# Substitutions in a helical minibinder against a RapZ domain protein

An arginine stands out at this site, placing a positive charge right beside a helical patch of isoleucine and leucine side chains. It belongs to the target, a RapZ C-terminal domain-containing protein from Actinomadura.

Target sequence: MTVHLVSFGYLHGPPPPADHVEDLRHQLADPAGYHRILALLEVSPVDGRDQAVREVVLADSAAAELLDRLYARACAPGTASIGLGCSQGHDRSVAVAELLAARLRESGRLVTVEHLHVQRPRIRHTPGSSP

Starting minibinder, 64 residues: QDKKEISEIIKEAQKELRDAFKELQEMLKESSDGFYSAKDINEIWAKIDELMDELEALFARQNQ

Computed backbone of the complex, before any changes:
Amino acid sequence: MTVHLVSFGYLHGPPPPADHVEDLRHQLADPAGYHRILALLEVSPVDGRDQAVREVVLADSAAAELLDRLYARACAPGTASIGLGCSQGHDRSVAVAELLAARLRESGRLVTVEHLHVQRPRIRHTPGSSP
Amino acid sequence: QDKKEISEIIKEAQKELRDAFKELQEMLKESSDGFYSAKDINEIWAKIDELMDELEALFARQNQ
């Protein structure tokens, strides 16, 4: 069965319809503090599809257990879609979706990935929205 | 010529920043095991901040 992974940003819209929606805002550190570093290393465009951003997300101590739990949820009967949300829908949600997709594909699953908000401009006017 | 020299300096500073960033990532990954103090982490951040300031200045000169 194909699993549909959809990343989104809570600042850009409500969660998409999905069998399970995972809110990453309080489980993973916002990599925004690393964006200046990545930009100066000339890693562009900078979002969770970039290996450097995925490496930052994986370095979070919570990442391994989160991915294990999401993998188990994706393999459970009745789960055909998972929504993955962070604040902007650029970094954490996109990276987790790509990492989870890779793991599911390695196990022989058919996986689709959609990033709803990865092309939306980041919203800089909400200081309390980080993570 | 001067732009080529600045470009080489930028690449060298980027290498230093990349190495310091990898060191920071390793420290943060292992800090839950108690291998690194807050002082150690603060020192690597100070080095990273200096390299970022240097690179920003170099990029500004390159783009003039």
């Amino acid at each position: 069965m194909t699993v549909h992974l959809v990343s989104f940003g809570y600042l850009h819209g409500p969660p998409p319809p999905a069998d399970h929606v995972e809110d990453l805002r309080h489980q993973l550190a916002d990599p925004a503090g690393y964006h200046r570093i990545l930009a100066l290393l000339e890693v562009s465009p900078v979002d969770g599809r970039d290996q450097a951003v995925r490496e930052v997300v994986l370095a979070d101590s919570a990442a391994a257990e989160l991915l294990d739990r999401l993998y188990a949820r994706a393999c459970a009967p009745g789960t055909a879609s998972i929504g993955l949300g962070c604040s902007q829908g650029h970094d954490r949600s996109v990276a987790v979706a790509e990492l989870l997709a890779a793991r599911l594909r390695e196990s022989g699953r058919l996986v689709t990935v959609e990033h709803l908000h990865v092309q939306r401009p980041r919203i800089r006017h909400t200081p309390g929205s980080s993570p | 010529q001067d732009k080529k020299e600045i470009s080489e300096i930028i690449k060298e500073a980027q290498k230093e920043l990349r190495d310091a960033f990898k060191e920071l990532q390793e420290m943060l990954k292992e800090s839950s095991d108690g291998f690194y103090s807050a002082k150690d982490i603060n020192e690597i951040w100070a080095k990273i901040d200096e390299l970022m300031d240097e690179l920003e200045a170099l990029f500004a000169r390159q783009n003039q």

The arginine is target R36, and it forms salt bridges with binder D53 and E56 on helix 2. Both binder helices also cover the neighboring hydrophobic patch of target I37, L40 and L41. All structures and binding changes here are computed, not measured. Each candidate is made from the running best and compared with it.

## Candidate 1: S31F

S31F, on binder helix 1, gives a large predicted gain. The serine has no steady partner, whereas the phenylalanine rests against target A59, whose small side chain plausibly leaves room for a ring.

Elsewhere, binder L28 picks up target V56, binder F21 moves from target V56 to L38, and binder W45 trades target Y34 for G33. The benefit may therefore combine new hydrophobic contact with a shift in seating. S31F is carried forward.

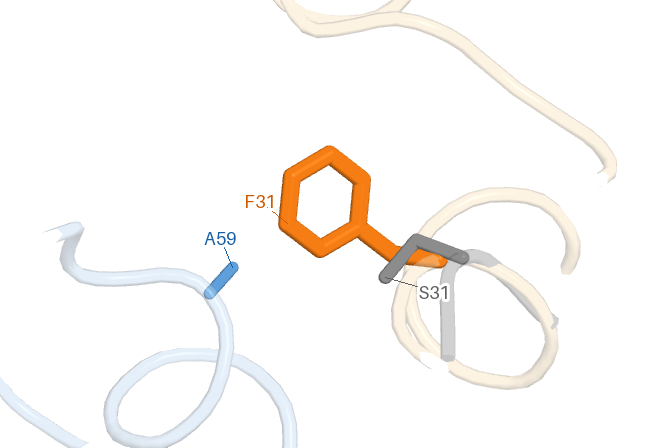
S31F beside target A59, with the old side chain in gray, the new one in orange and the target in blue. Throughout, dashed lines are the polar contacts of just the one model drawn; the description keeps to bonds found in a majority of the models.

## Candidate 2: Q14I, F21Y and L55A

Together, Q14I, F21Y and L55A are expected to hurt badly. In the running best, binder Q14 hydrogen-bonds to target E42 and the backbone of target L40. Binder F21 lies against target Y34, I37 and L38, and binder L55 covers target L40.

The candidate has no reliable modelled placement. Lost hydrogen bonding, an added hydroxyl in a greasy spot and a shortened side chain are all possible causes, but they cannot be separated.

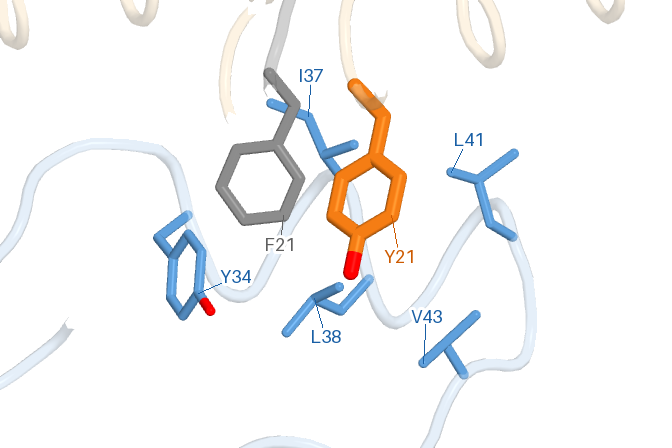
F21Y with target Y34, I37, L38, L41 and V43.

## Candidate 3: F21W

F21W produces a large predicted loss. Tryptophan at this helix 1 position still reaches target Y34 and I37, but lacks the phenylalanine's contact with L38. The bigger ring system probably fits the space poorly, so its extra hydrophobic area goes to waste.

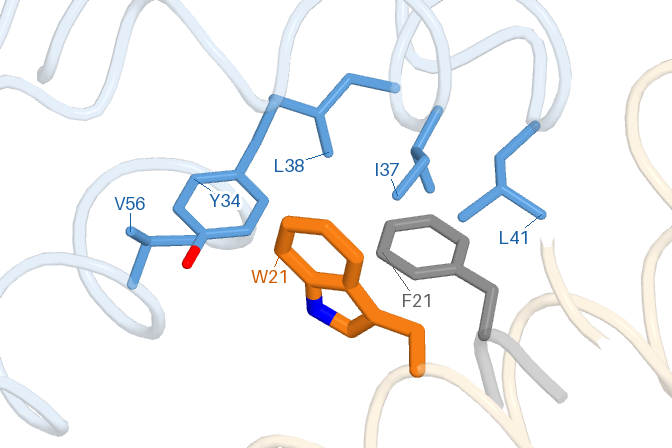
F21W among target Y34, I37, L38, L41 and V56.

## Candidate 4: F21G

A large predicted loss also follows F21G. Glycine removes the whole side chain that meets target Y34, I37 and L38, and the binder's position becomes uncertain. An empty space at the interface is a likely cause, and glycine's flexibility may weaken the helix too.

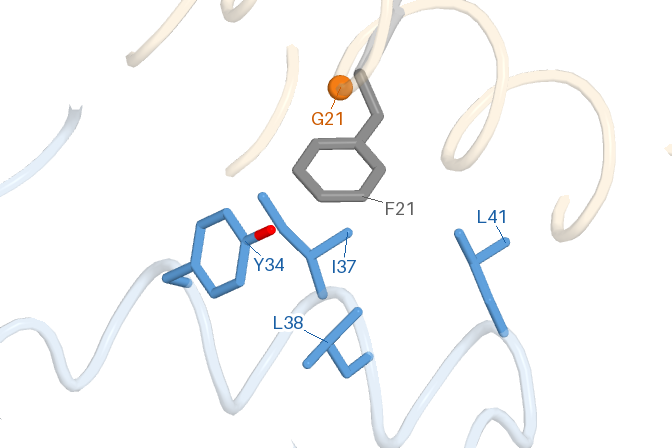
F21G overlaid on the earlier pose, with target Y34, I37, L38 and L41.

## Candidate 5: L17M

L17M is expected to hurt considerably. The helix 1 leucine sits against target I37 and L41, while the methionine version yields no trustworthy complex to inspect. Both residues are hydrophobic, so the site may depend on leucine's compact, branched shape.

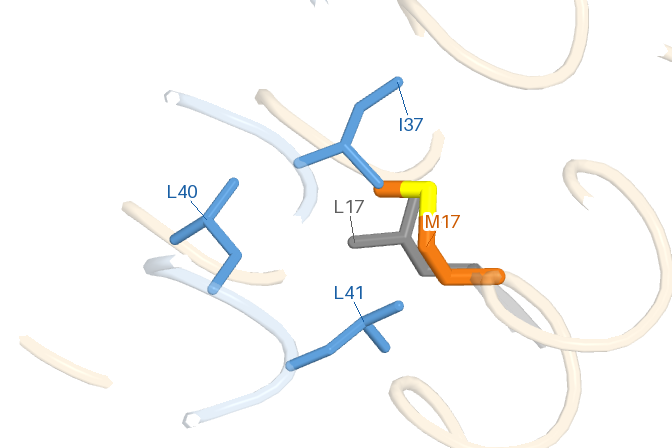
L17M next to target I37, L40 and L41.

## Candidate 6: E56R

With E56R, the predicted loss is large. Binder E56 both pairs with target R36 and leans on target L40. The arginine variant cannot be placed with confidence, but replacing a salt bridge with two neighboring positive charges is a plausible source of trouble.

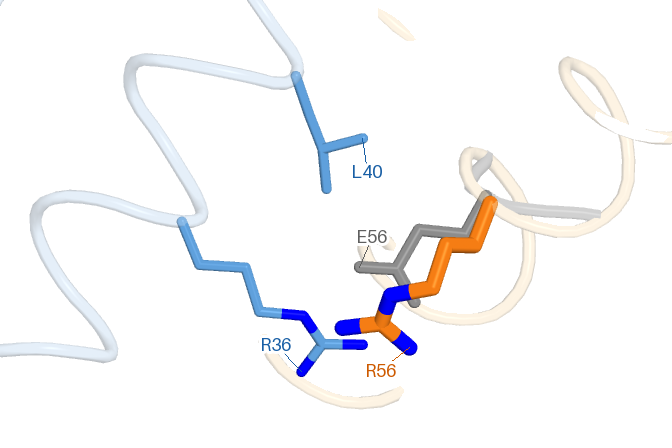
E56R overlaid on the earlier pose, with target R36 and L40.

## Candidate 7: D53R

D53R brings a predicted loss, though a smaller one than E56R. The aspartate's salt bridge to target R36 gives way to a glancing contact. Over on helix 1, binder F21, L28 and F31 lose target L38, V56 and A59, respectively, suggesting that the charge reversal disturbs how the whole binder sits.

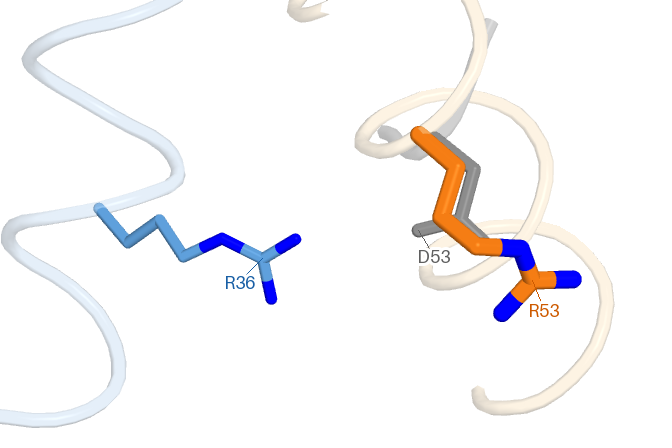
D53R and target R36, with the old binder overlaid on the new pose.

## Candidate 8: D53E, L55I and E56M

Combining D53E, L55I and E56M on helix 2 leads to a large predicted loss. Binder I55 and M56 still touch target L40, but E53 has no stable partner and methionine carries no charge. Target R36 is left without its salt bridges, which is the likeliest explanation, although this candidate isolates no single substitution.

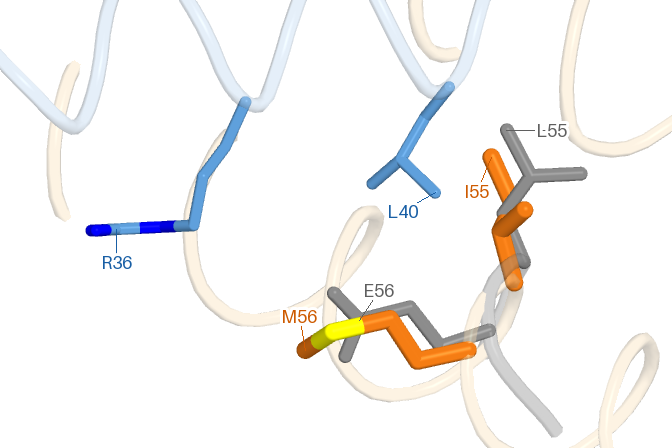
E56M and L55I near target R36 and L40.

## Candidate 9: D53E

On its own, D53E is expected to hurt. Glutamate keeps the negative charge, yet only grazes target R36 where aspartate forms a salt bridge. The extra methylene apparently puts the carboxylate out of position. The loss is milder than in candidate 8, suggesting that L55I, E56M or both add to the damage there.

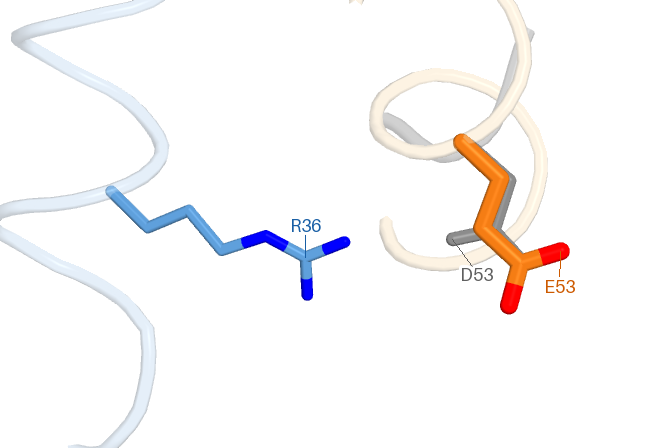
D53E beside target R36, with the old binder overlaid on the new pose.

## Candidate 10: K29L

K29L comes out as a large predicted loss. The helix 1 lysine lies against target E55, whereas leucine contacts target A59. Binder F31 loses that same alanine, binder L28 loses target V56, and binder F21 and W45 regain their starting partners, target V56 and Y34. Leucine may be displacing the arrangement that came with S31F, while also removing a positive charge near an acid.

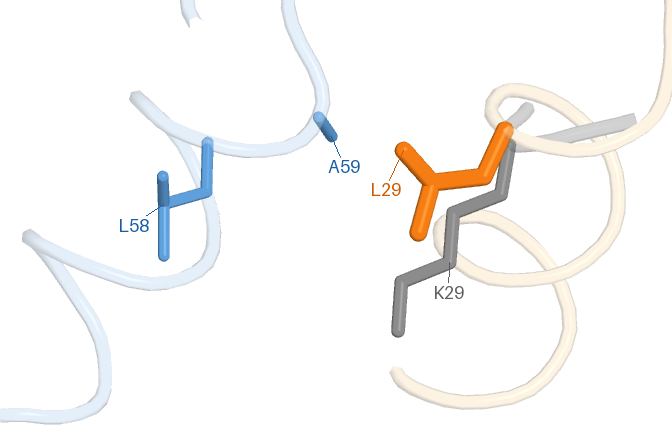
K29L with target L58 and A59, shown in the new pose.

## Candidate 11: L28V

Shortening a helix 1 side chain with L28V is expected to hurt greatly. Leucine contacts target V56, but valine meets target E55 and L58 instead. Binder F21, F31 and W45 also let go of target L38, A59 and G33, respectively. Valine's shorter reach and lower helix propensity could both contribute.

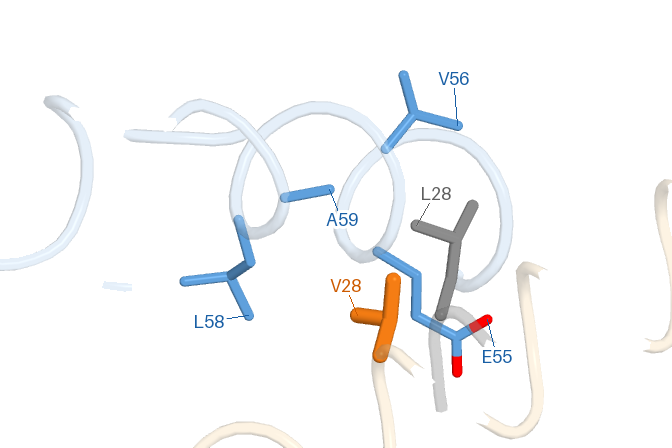
L28V with target E55, V56, L58 and A59.

## Candidate 12: R18E, W45Y and I48E

The set R18E, W45Y and I48E gives a large predicted loss. Beforehand, binder R18 rests on target L41, binder W45 on target G33 and I37, and binder I48 on target I37. Afterward, there is no dependable binding geometry. A carboxylate facing the hydrophobic I37 looks costly, but either of the other substitutions could matter as much.

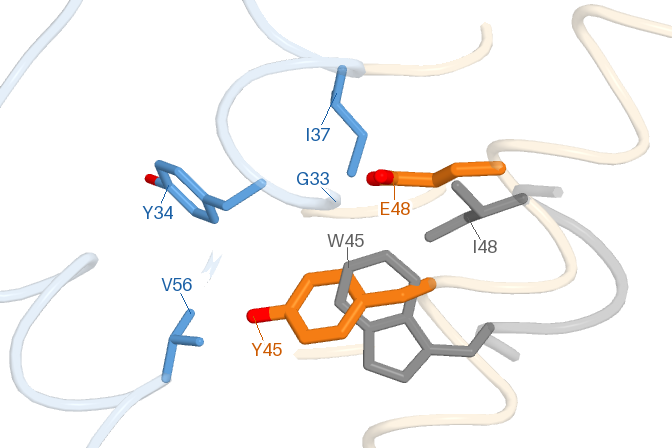
W45Y and I48E overlaid on the earlier pose, with target G33, Y34, I37 and V56.

## Candidate 13: F59W

F59W leaves predicted binding essentially unchanged. Either ring, late in helix 2, contacts target L40, and binder F21 additionally reaches target L41 in this candidate. The position seems to accept more bulk without profiting from it, so the running best keeps F59.

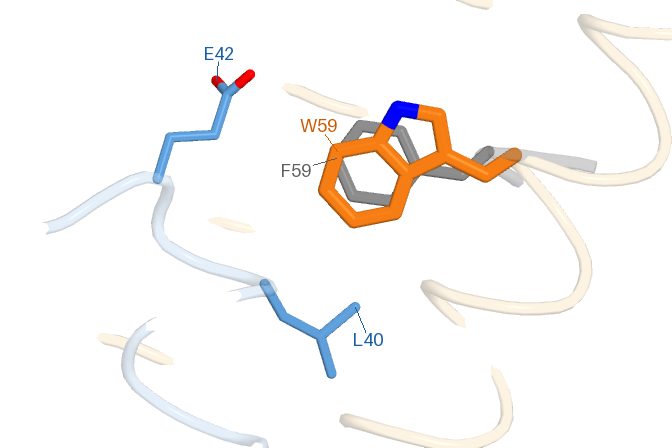
F59W near target L40 and E42.

## Candidate 14: E56Y

E56Y results in a large predicted loss. Tyrosine preserves the contact with target L40 but cannot form the salt bridge to R36. Binder L28 and F31 also separate from target V56 and A59, and binder W45 shifts from target G33 to Y34. Alongside the arginine and methionine variants, this suggests that position 56 needs its negative charge.

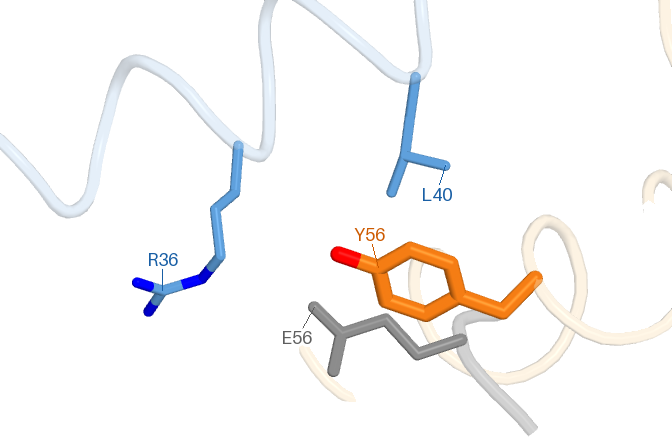
E56Y beside target R36 and L40.

## Candidate 15: F21L

F21L is expected to help. Leucine retains target Y34 and I37 while giving up L38, and binder L28 gains a contact with target E55.

Tryptophan keeps the same partners and fares much worse, so the contacts alone do not explain the result. A reasonable inference is that position 21 prefers a medium-sized hydrophobic group, with glycine too small and tryptophan too bulky. F21L joins S31F in the running best.

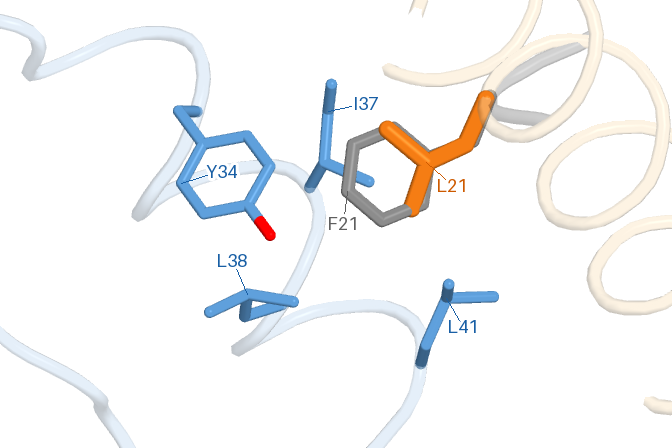
F21L with target Y34, I37, L38 and L41.

## Candidate 16: Q25R

For Q25R, the result is a large predicted loss. The helix 1 glutamine lightly brushes target Y34, A52 and E55, and arginine keeps only a faint contact with E55. Binder L28 and K29 both lose target E55, and L28 loses target V56, although binder F59 gains target E42. The longer side chain may unsettle its neighbors without forming a salt bridge of its own.

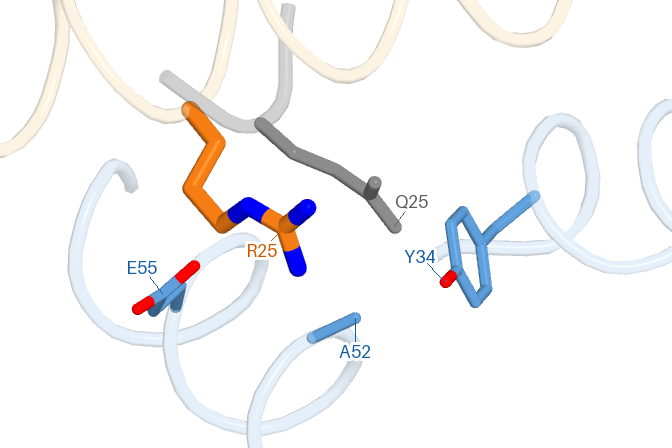
Q25R among target Y34, A52 and E55.

## Candidate 17: K29R, S32Q and F59Q

K29R, S32Q and F59Q together deliver a predicted gain. Binder R29 keeps the lysine's contact with target E55. Where S32 has no lasting contact, binder Q32 lies against target L58 and hydrogen-bonds to its backbone. Binder Q59 only skims target L40.

Elsewhere, binder L17 gains target L40 and binder Q25 hydrogen-bonds to target Y34, while binder Q14 loses its hydrogen bond to target E42. Glutamine's longer reach at position 32 is an attractive explanation, but no substitution here is tested alone. All three are carried forward.

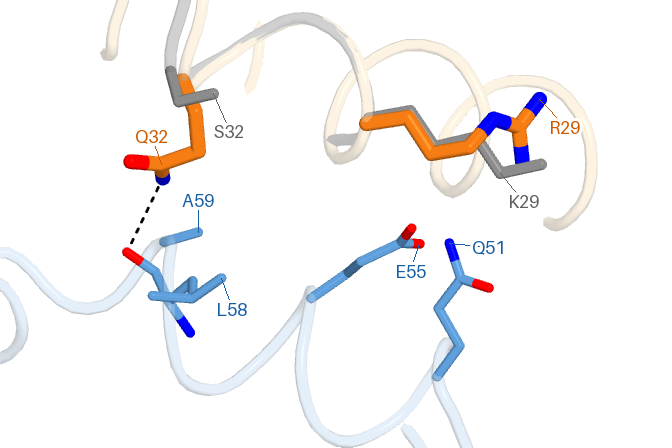
K29R and S32Q with target Q51, E55, L58 and A59.

## The overall best design

Candidate 17 is the overall best, carrying F21L, K29R, S31F, S32Q and F59Q. It shows a large predicted gain over the start, and its interface is modelled with confidence.

Final sequence: QDKKEISEIIKEAQKELRDALKELQEMLREFQDGFYSAKDINEIWAKIDELMDELEALQARQNQ

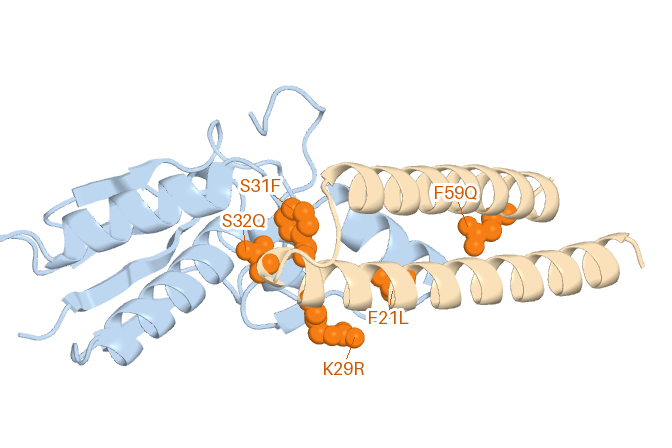
The final complex, with the target in pale blue, the binder in pale orange and side chains changed from the start as orange spheres.

## What this target wants from a binder

The predictions favor closely fitted hydrophobic cover over target I37, L40 and L41, supplied mainly by binder L17, L21, W45, I48, M52 and L55. Shape appears to count: leucine is preferred to methionine at 17, and to phenylalanine, tryptophan or glycine at 21. For target R36, they favor acids of suitable length, with aspartate at binder position 53 and glutamate at 56.

Along the target stretch from E55 to A59, the preferred binder has leucine at 28, a long positive side chain at 29 and phenylalanine at 31. Binder glutamines at 14, 25 and 32 supply modelled hydrogen bonds, though the separate value of each bond is unknown. Binder position 59 looks comparatively tolerant.

The predictions argue against neutralizing or reversing the acids facing target R36, or lengthening the one at binder position 53. They also disfavor very small or very bulky residues at binder position 21, arginine at 25, valine at 28 and leucine at 29.